# Fitting an antibody Fv to a basic surface on a Bacteroidales radical SAM protein

This site on a radical SAM protein from Bacteroidales mixes arginines and lysines with exposed aromatic and aliphatic side chains. A binder has to cover the greasy parts without stripping water from charged groups and leaving them unpaired. All structures and outcomes here are computed predictions, and none has been checked by measurement.

Target sequence: MKARQPVKLHGVDVRIMNEEQAWHLNRMKMKQNIHIAWDLPRLDLTDRLKEMVRHVKPYKITCYVLIGFNSTVEQDLFRLNVLRELGITPFVIPFRDYANKRTPTQYERDLARWANRMWLFKSTSFEDYTPRKGFKCGEYLK

Starting Fv: VH: QITLKESGPTLVKPTQTLTLTCTVSGFSLADSLINWIRQPPGKALEWLGVIDDDGNTEYNAAFMSRLTITKDNSKNQVVLTMNNMDPVDTATYYCARRGHDSSGEIRMYWGQGTLVTVSS VL: DIQMTQSPSSLSASVGDRVTITCKASQDVGAGLAWYQQKPGKAPKLLIYDDDNLQTGVPDRFSGSGYGTDFTFTISSLQPEDIATYFCQQELPNRMTFGQGTKLEIK

Computed backbone of the complex, before any changes:
Amino acid sequence: MKARQPVKLHGVDVRIMNEEQAWHLNRMKMKQNIHIAWDLPRLDLTDRLKEMVRHVKPYKITCYVLIGFNSTVEQDLFRLNVLRELGITPFVIPFRDYANKRTPTQYERDLARWANRMWLFKSTSFEDYTPRKGFKCGEYLK
Amino acid sequence: QITLKESGPTLVKPTQTLTLTCTVSGFSLADSLINWIRQPPGKALEWLGVIDDDGNTEYNAAFMSRLTITKDNSKNQVVLTMNNMDPVDTATYYCARRGHDSSGEIRMYWGQGTLVTVSS
Amino acid sequence: DIQMTQSPSSLSASVGDRVTITCKASQDVGAGLAWYQQKPGKAPKLLIYDDDNLQTGVPDRFSGSGYGTDFTFTISSLQPEDIATYFCQQELPNRMTFGQGTKLEIK
């Protein structure tokens, strides 16, 4: 179970993945998902992810994205838009701090709702997402 | 108007293969994710799997060895194939689409369901 | 895979009572939990999506709350037509998992 901190999930660490590892992943049984994480908002994984999708079908990759810890809205959307462009499945996890009773903000809940549904994530930008009547998520970017 | 309709009802003998066809209308199958879900009599709903807009599939691990979902966008059909049926597989089977309406509200569109009975 | 544990499995209550049903996820599911009503012989009807958003046309006596792993569904004042089975559902990332259901009966 993912708890409260940036967590590297079981699976592949794309920061160190090489061509041989990518080739082996592509040969894996197609019914399984591969889990990776992008929890460090300043570490740009774009080139590594582009290499990964050359060898592994993007829909088989689930990328966990931590928000609400040490990332800005811009950093959150940068990571998610890279995943969206590459066809990789996101799983957005808002940071929890039970000791300080921190709960996700409305922004964090709406970002997770948008990103964590591929049918919505693929069809609508976050800016145009309307999670409730009369509200567009583009408001969070002002 | 969005509709989904499962073929059937179906009687299948143990060990035989089930084939169900979900025929859809009112939306583009090429742009949609279609789920298969079943409910044994008096029991909880069980998700079987999904086929996405590009034809990629994901399956519930408990069924993945016996289950295949395919589609034909030109015929507006999604097909579930389940091998080696057993009496415990007796259930109402649904195809379902998750989406949003014209106002942006999230909705779940269910087929009417089809009873599959597995008995000798 | 994520497991959804719903409690109680059945519940008897009087008209006018406040009813509470809970779902617990085996791991953090973030946001996006849904609640359904199902009457015998019918397909499920979505009542609440995204944890706490009431579907248009659903009476406001129904509500939801929660995040992460612990989610609650409430009927503020039970009505006779609310006899049904209620269950939660999560769909993240692209998989669906359903709670076992709560059979609600009127005393």

Binder residues carry HC (heavy chain) or LC (light chain), and unprefixed residues belong to the target. Numbering is sequential along each chain, not by an antibody scheme. Each variant is built on and compared with the incumbent, the best design so far.

## 1. HC D53W + LC Q27V + LC E91Q

With HC D53W + LC Q27V + LC E91Q installed, the Fv is predicted to be a far inferior binder. In the incumbent, HC D53 forms a salt bridge with K122 and LC E91 forms one with R117, while LC Q27 has no steady partner. The variant cannot be placed reliably, so its contacts are unknown. Removing two acids from a basic site is a plausible cause, though no change is isolated.

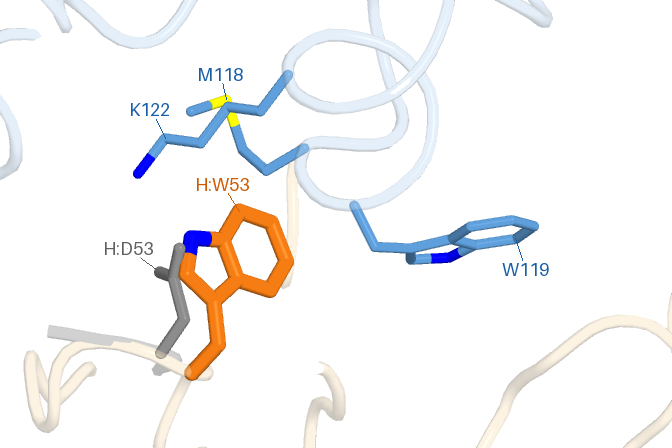
HC D53W beside target M118, W119 and K122, with the old side chain gray, the new one orange and target residues blue. In every panel, a dashed line is a polar contact in that particular model; some don't hold up in repeat predictions, and the text doesn't count them.

## 2. HC T57V

Under HC T57V, predicted affinity stays about where it was. This CDR-H2 threonine only grazes Y59 and K60, and valine grazes just Y59. Trading a hydroxyl for a methyl probably matters little with so little contact. The starting design remains the incumbent.

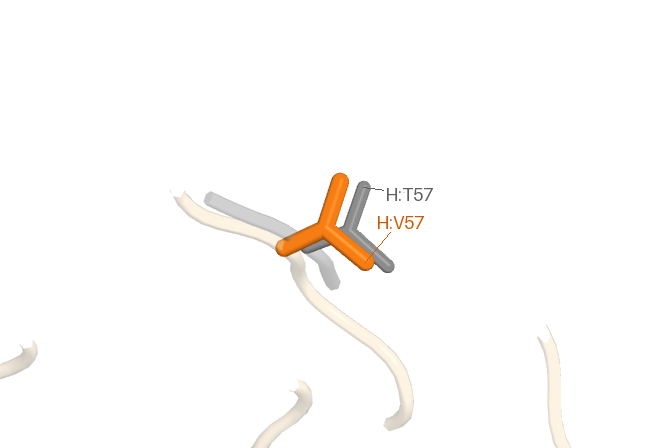
HC T57V, with no target residue near enough to be drawn.

## 3. HC H100L

Basically, HC H100L pushes predicted binding upward. The CDR-H3 histidine rests against W119, whereas leucine reaches both W119 and L120. A nonpolar side chain likely suits this hydrophobic pair better than a polar imidazole does.

Among the shifts elsewhere, LC D50 gains a hydrogen bond to Y129 and LC T56 gains one to K133, while HC M64 stops packing against K31. HC H100L is carried forward.

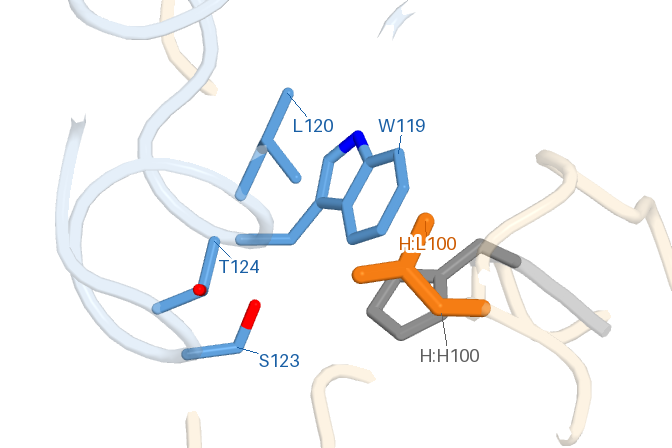
HC H100L with target W119, L120, S123 and T124.

## 4. LC A31M

Assuming the binder acquires LC A31M, the complex is expected to be less stable. Alanine in CDR-L1 sits against R113. Methionine instead lies against P104, R109 and A112, and LC Y67 loses its own contact with R109. The longer side chain touches more residues but may displace more useful packing. The alanine stays.

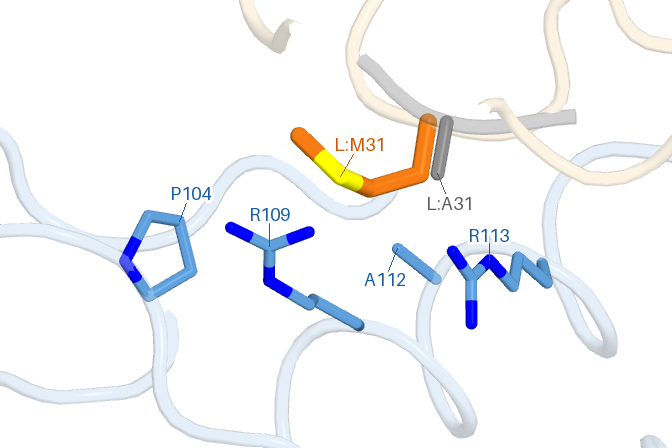
LC A31M with target P104, R109, A112 and R113.

## 5. LC G32A

Following LC G32A, the modelled complex shows impaired binding. Glycine only brushes R113 and R117. Alanine packs against R117, and neighboring LC A31 gains a backbone hydrogen bond to R113. However, the main-chain hydrogen bond between LC P93 and M118 disappears. Perhaps even one methyl is enough here to nudge CDR-L3 out of position. The change is dropped.

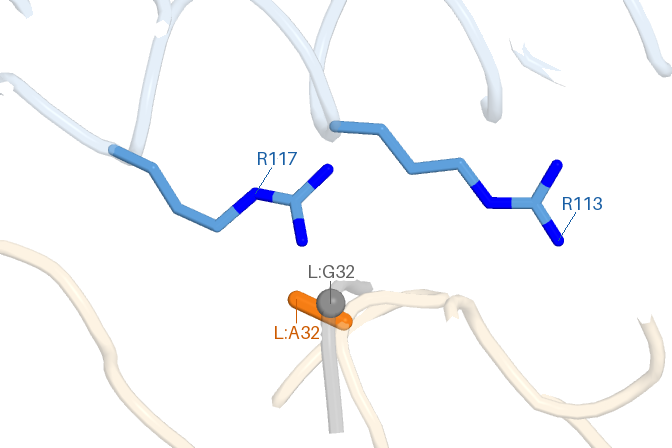
LC G32A with target R113 and R117.

## 6. HC R98K + LC E91D + LC N94D

The predicted effect of HC R98K + LC E91D + LC N94D is weaker target engagement than the incumbent's. LC E91 packs against R117, pairs with its charge and hydrogen-bonds to W119. Aspartate, one methylene shorter, hardly reaches R117. HC K98 keeps only a trace of the arginine's contact with W119.

LC D94 still lies against M118, but the main-chain bond from LC P93 to M118 is lost. Every charge at HC 98 and LC 91 is conserved, so reach may be the problem, although the three changes cannot be separated. None is kept.

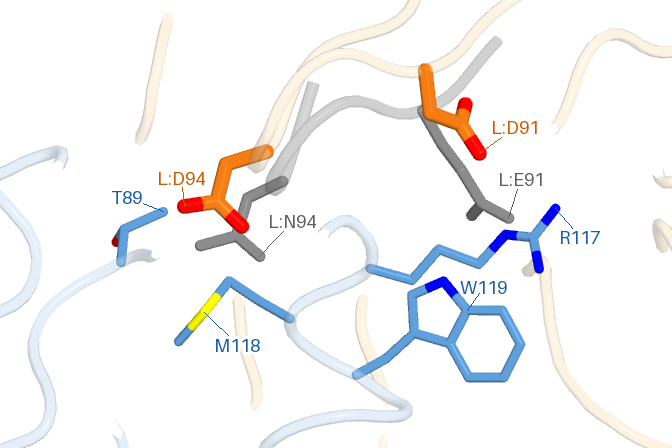
LC E91D + LC N94D with target T89, R117, M118 and W119.

## 7. HC D53Y + LC D28Q + LC T56Q

With HC D53Y + LC D28Q + LC T56Q in place, the Fv is expected to be an inferior binder. HC Y53 leans on K122 where aspartate made a salt bridge. LC Q28 gives up a salt bridge with R96 for glancing contacts, and LC Q56 loses the hydrogen bond to K133.

The pose also shifts, and LC D52 no longer pairs with R113. Neutral side chains seem to be poor substitutes for these charge pairs, and the incumbent stands.

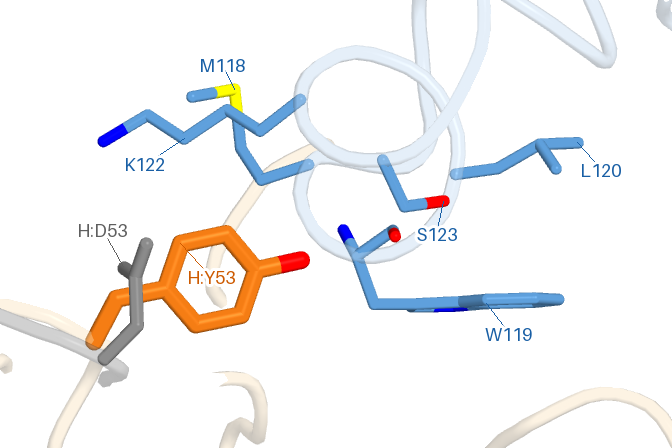
HC D53Y with target M118, W119, L120, K122 and S123.

## 8. HC G104N + LC A31W + LC D50Y

Under HC G104N + LC A31W + LC D50Y, computed affinity moves sharply downward. No dependable pose emerges, so only the old contacts offer clues. LC D50 engages R113, forms a salt bridge with R117 and hydrogen-bonds to Y129. LC A31 also sits against R113, while HC G104 just skims T130.

Two large aromatics could crowd the area around R113 while removing a well-connected acid, but that is an inference. The incumbent is unchanged.

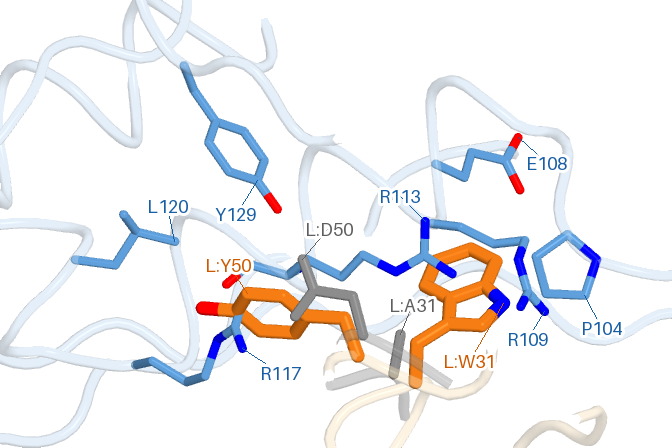
LC D50Y + LC A31W laid onto the earlier design's pose, with target residues including R109, R113, R117 and Y129.

## 9. HC R98V + HC L100I + LC E91D

In short, HC R98V + HC L100I + LC E91D pushes modelled binding downward. HC V98 still packs against W119 and removes a positive charge near R117. HC I100 keeps W119 but loses L120, possibly because isoleucine branches closer to the backbone.

LC D91 holds the R117 salt bridge this time, yet loses the packing and the W119 hydrogen bond. The main-chain bond from LC P93 to M118 goes again. Similar chemistry with a different shape appears insufficient, and the set is discarded.

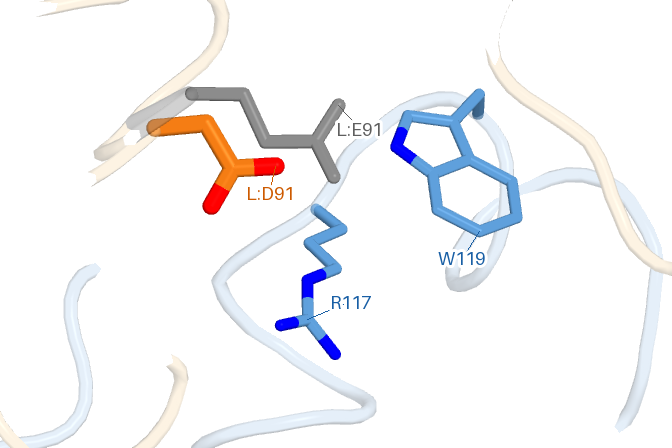
LC E91D with target R117 and W119.

## 10. LC P93G

Once the binder acquires LC P93G, the complex is predicted to be much more stable. This CDR-L3 proline packs against T89 and makes a main-chain hydrogen bond with M118. Glycine gives up T89 but bonds to the backbones of both N116 and M118.

Proline has no amide hydrogen and restricts backbone angles, so glycine probably helps by supplying a donor and letting the loop settle against the target. LC A31 moves from R113 to R117, and LC D52 loses its R113 salt bridge, apparently an affordable cost. LC P93G joins the incumbent.

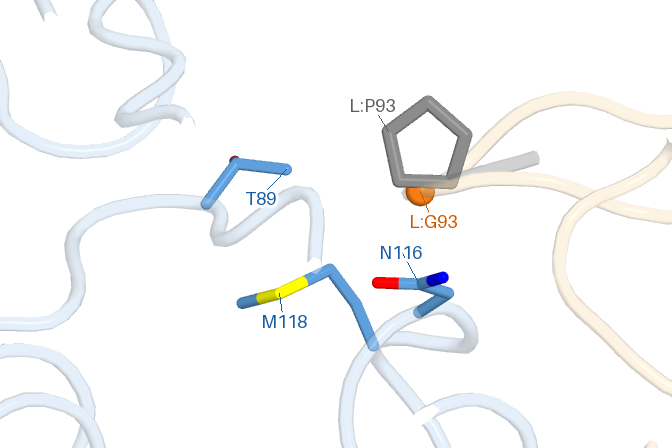
LC P93G with target T89, N116 and M118.

## 11. HC L33F + LC L92F + LC N94Y

Following HC L33F + LC L92F + LC N94Y, the complex shows improved predicted binding. HC L33 touches only W119, whereas phenylalanine spans M118, W119 and K122. LC Y94 keeps the asparagine's contact with M118 and adds Y59. LC F92 retains F91 but loses N116.

HC D54 and HC E58 gain salt bridges with K122 and K60, respectively, while LC T56 loses its bond to K133. Broader aromatic coverage around M118 is a reasonable explanation, though this variant cannot apportion credit. All three changes are carried forward.

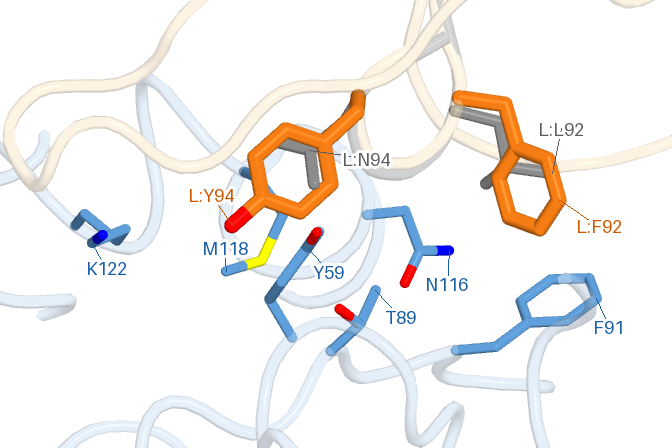
LC N94Y + LC L92F with target residues including Y59, F91, N116 and M118.

## 12. HC R98T

HC R98T leaves predicted target engagement comparable to the incumbent's. Arginine packs against W119 but sits near the like-charged R117. Threonine keeps the packing without the charge, and the contacts do not explain why that brings no gain.

The tolerance hints that the accompanying changes mattered more in variants 6 and 9, though the substitutions and background differ. HC R98 stays.

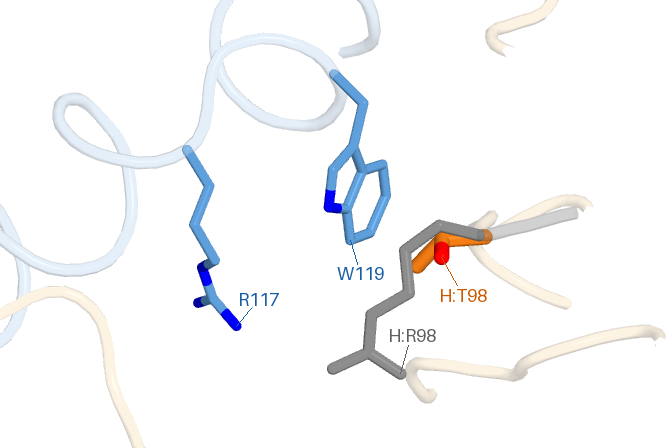
HC R98T with target R117 and W119.

## 13. LC V29T + LC E91R + LC Y94A

With LC V29T + LC E91R + LC Y94A installed, the prediction is a much poorer binder. LC T29 keeps the backbone hydrogen bond to N116 but loses valine's packing against F91. LC R91 scarcely meets R117 and no longer bonds to W119. LC A94 loses Y59 and only brushes M118, while HC E58 lets go of Y59 and K60.

Charge repulsion and lost hydrophobic contact probably compound each other. The incumbent holds.

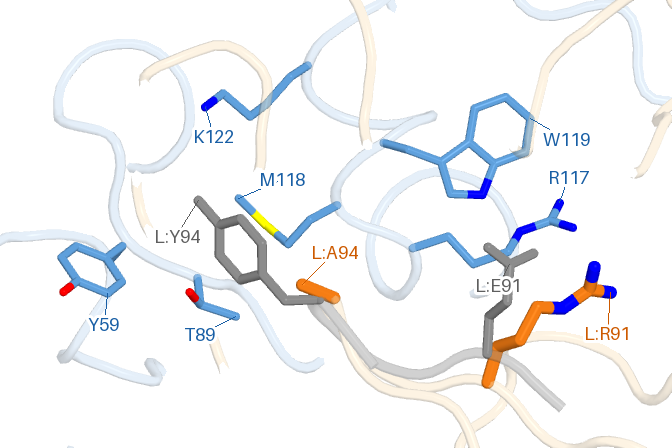
LC E91R + LC Y94A with target residues including Y59, R117, M118 and W119.

## 14. LC F92L

Under LC F92L, modelled affinity is essentially unmoved. Both side chains pack against F91, so a ring seems unnecessary here. Because this reverses one change from variant 11, that gain likely comes from HC L33F, LC N94Y or both. The incumbent keeps LC F92.

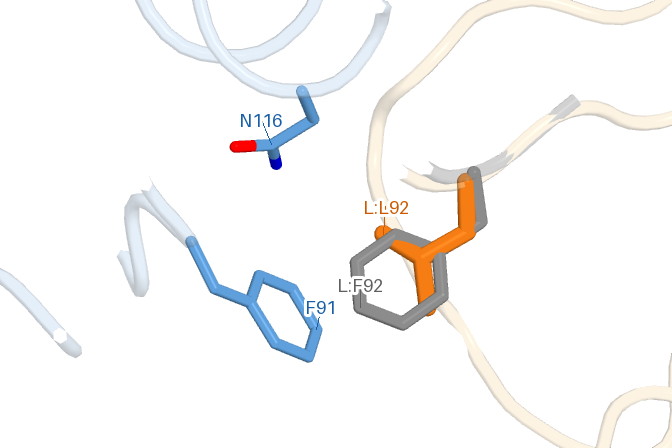
LC F92L with target F91 and N116.

## What this target wants from a binder

The best design overall is variant 11, predicted to bind far better than the start. It carries HC L33F + HC H100L + LC L92F + LC P93G + LC N94Y.

Final Fv: VH: QITLKESGPTLVKPTQTLTLTCTVSGFSLADSFINWIRQPPGKALEWLGVIDDDGNTEYNAAFMSRLTITKDNSKNQVVLTMNNMDPVDTATYYCARRGLDSSGEIRMYWGQGTLVTVSS VL: DIQMTQSPSSLSASVGDRVTITCKASQDVGAGLAWYQQKPGKAPKLLIYDDDNLQTGVPDRFSGSGYGTDFTFTISSLQPEDIATYFCQQEFGYRMTFGQGTKLEIK

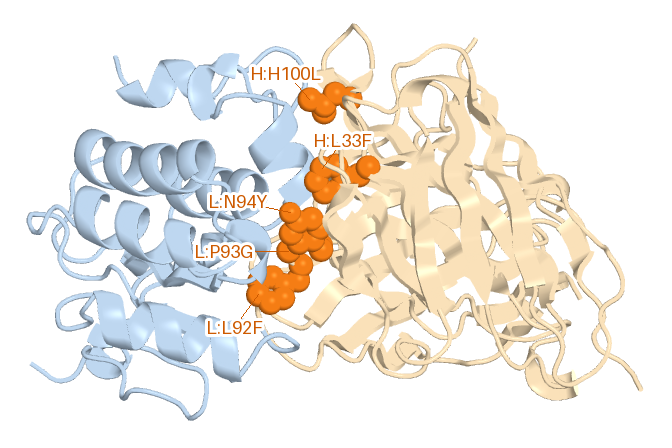
The whole final complex, with the target pale blue, the binder pale orange and side chains that differ from the start as orange spheres.

The predictions favor close backbone contact and hydrophobic cover along the target stretch from N116 to L120. Glycine at LC 93 bonds to the main chain of N116 and M118, and leucine at HC 100 covers W119 and L120. Each is supported by a single-change variant. Aromatics at HC 33 and LC 94 flank M118 and are supported only jointly. Either leucine or phenylalanine serves at LC 92.

Around this core, they favor acids facing the target's basic residues: HC D52, HC D53 and HC D54 at K122, HC E58 at K60, LC D28 at R96, LC D50 at R117, and LC D51 at R109 and R113. Glutamate appears preferred at LC 91, where it reaches both R117 and W119, although every replacement came with other changes.

The predictions argue against removing interface acids or enlarging LC A31 and LC G32. HC 57 tolerates valine and HC 98 tolerates threonine, with no expected gain from either.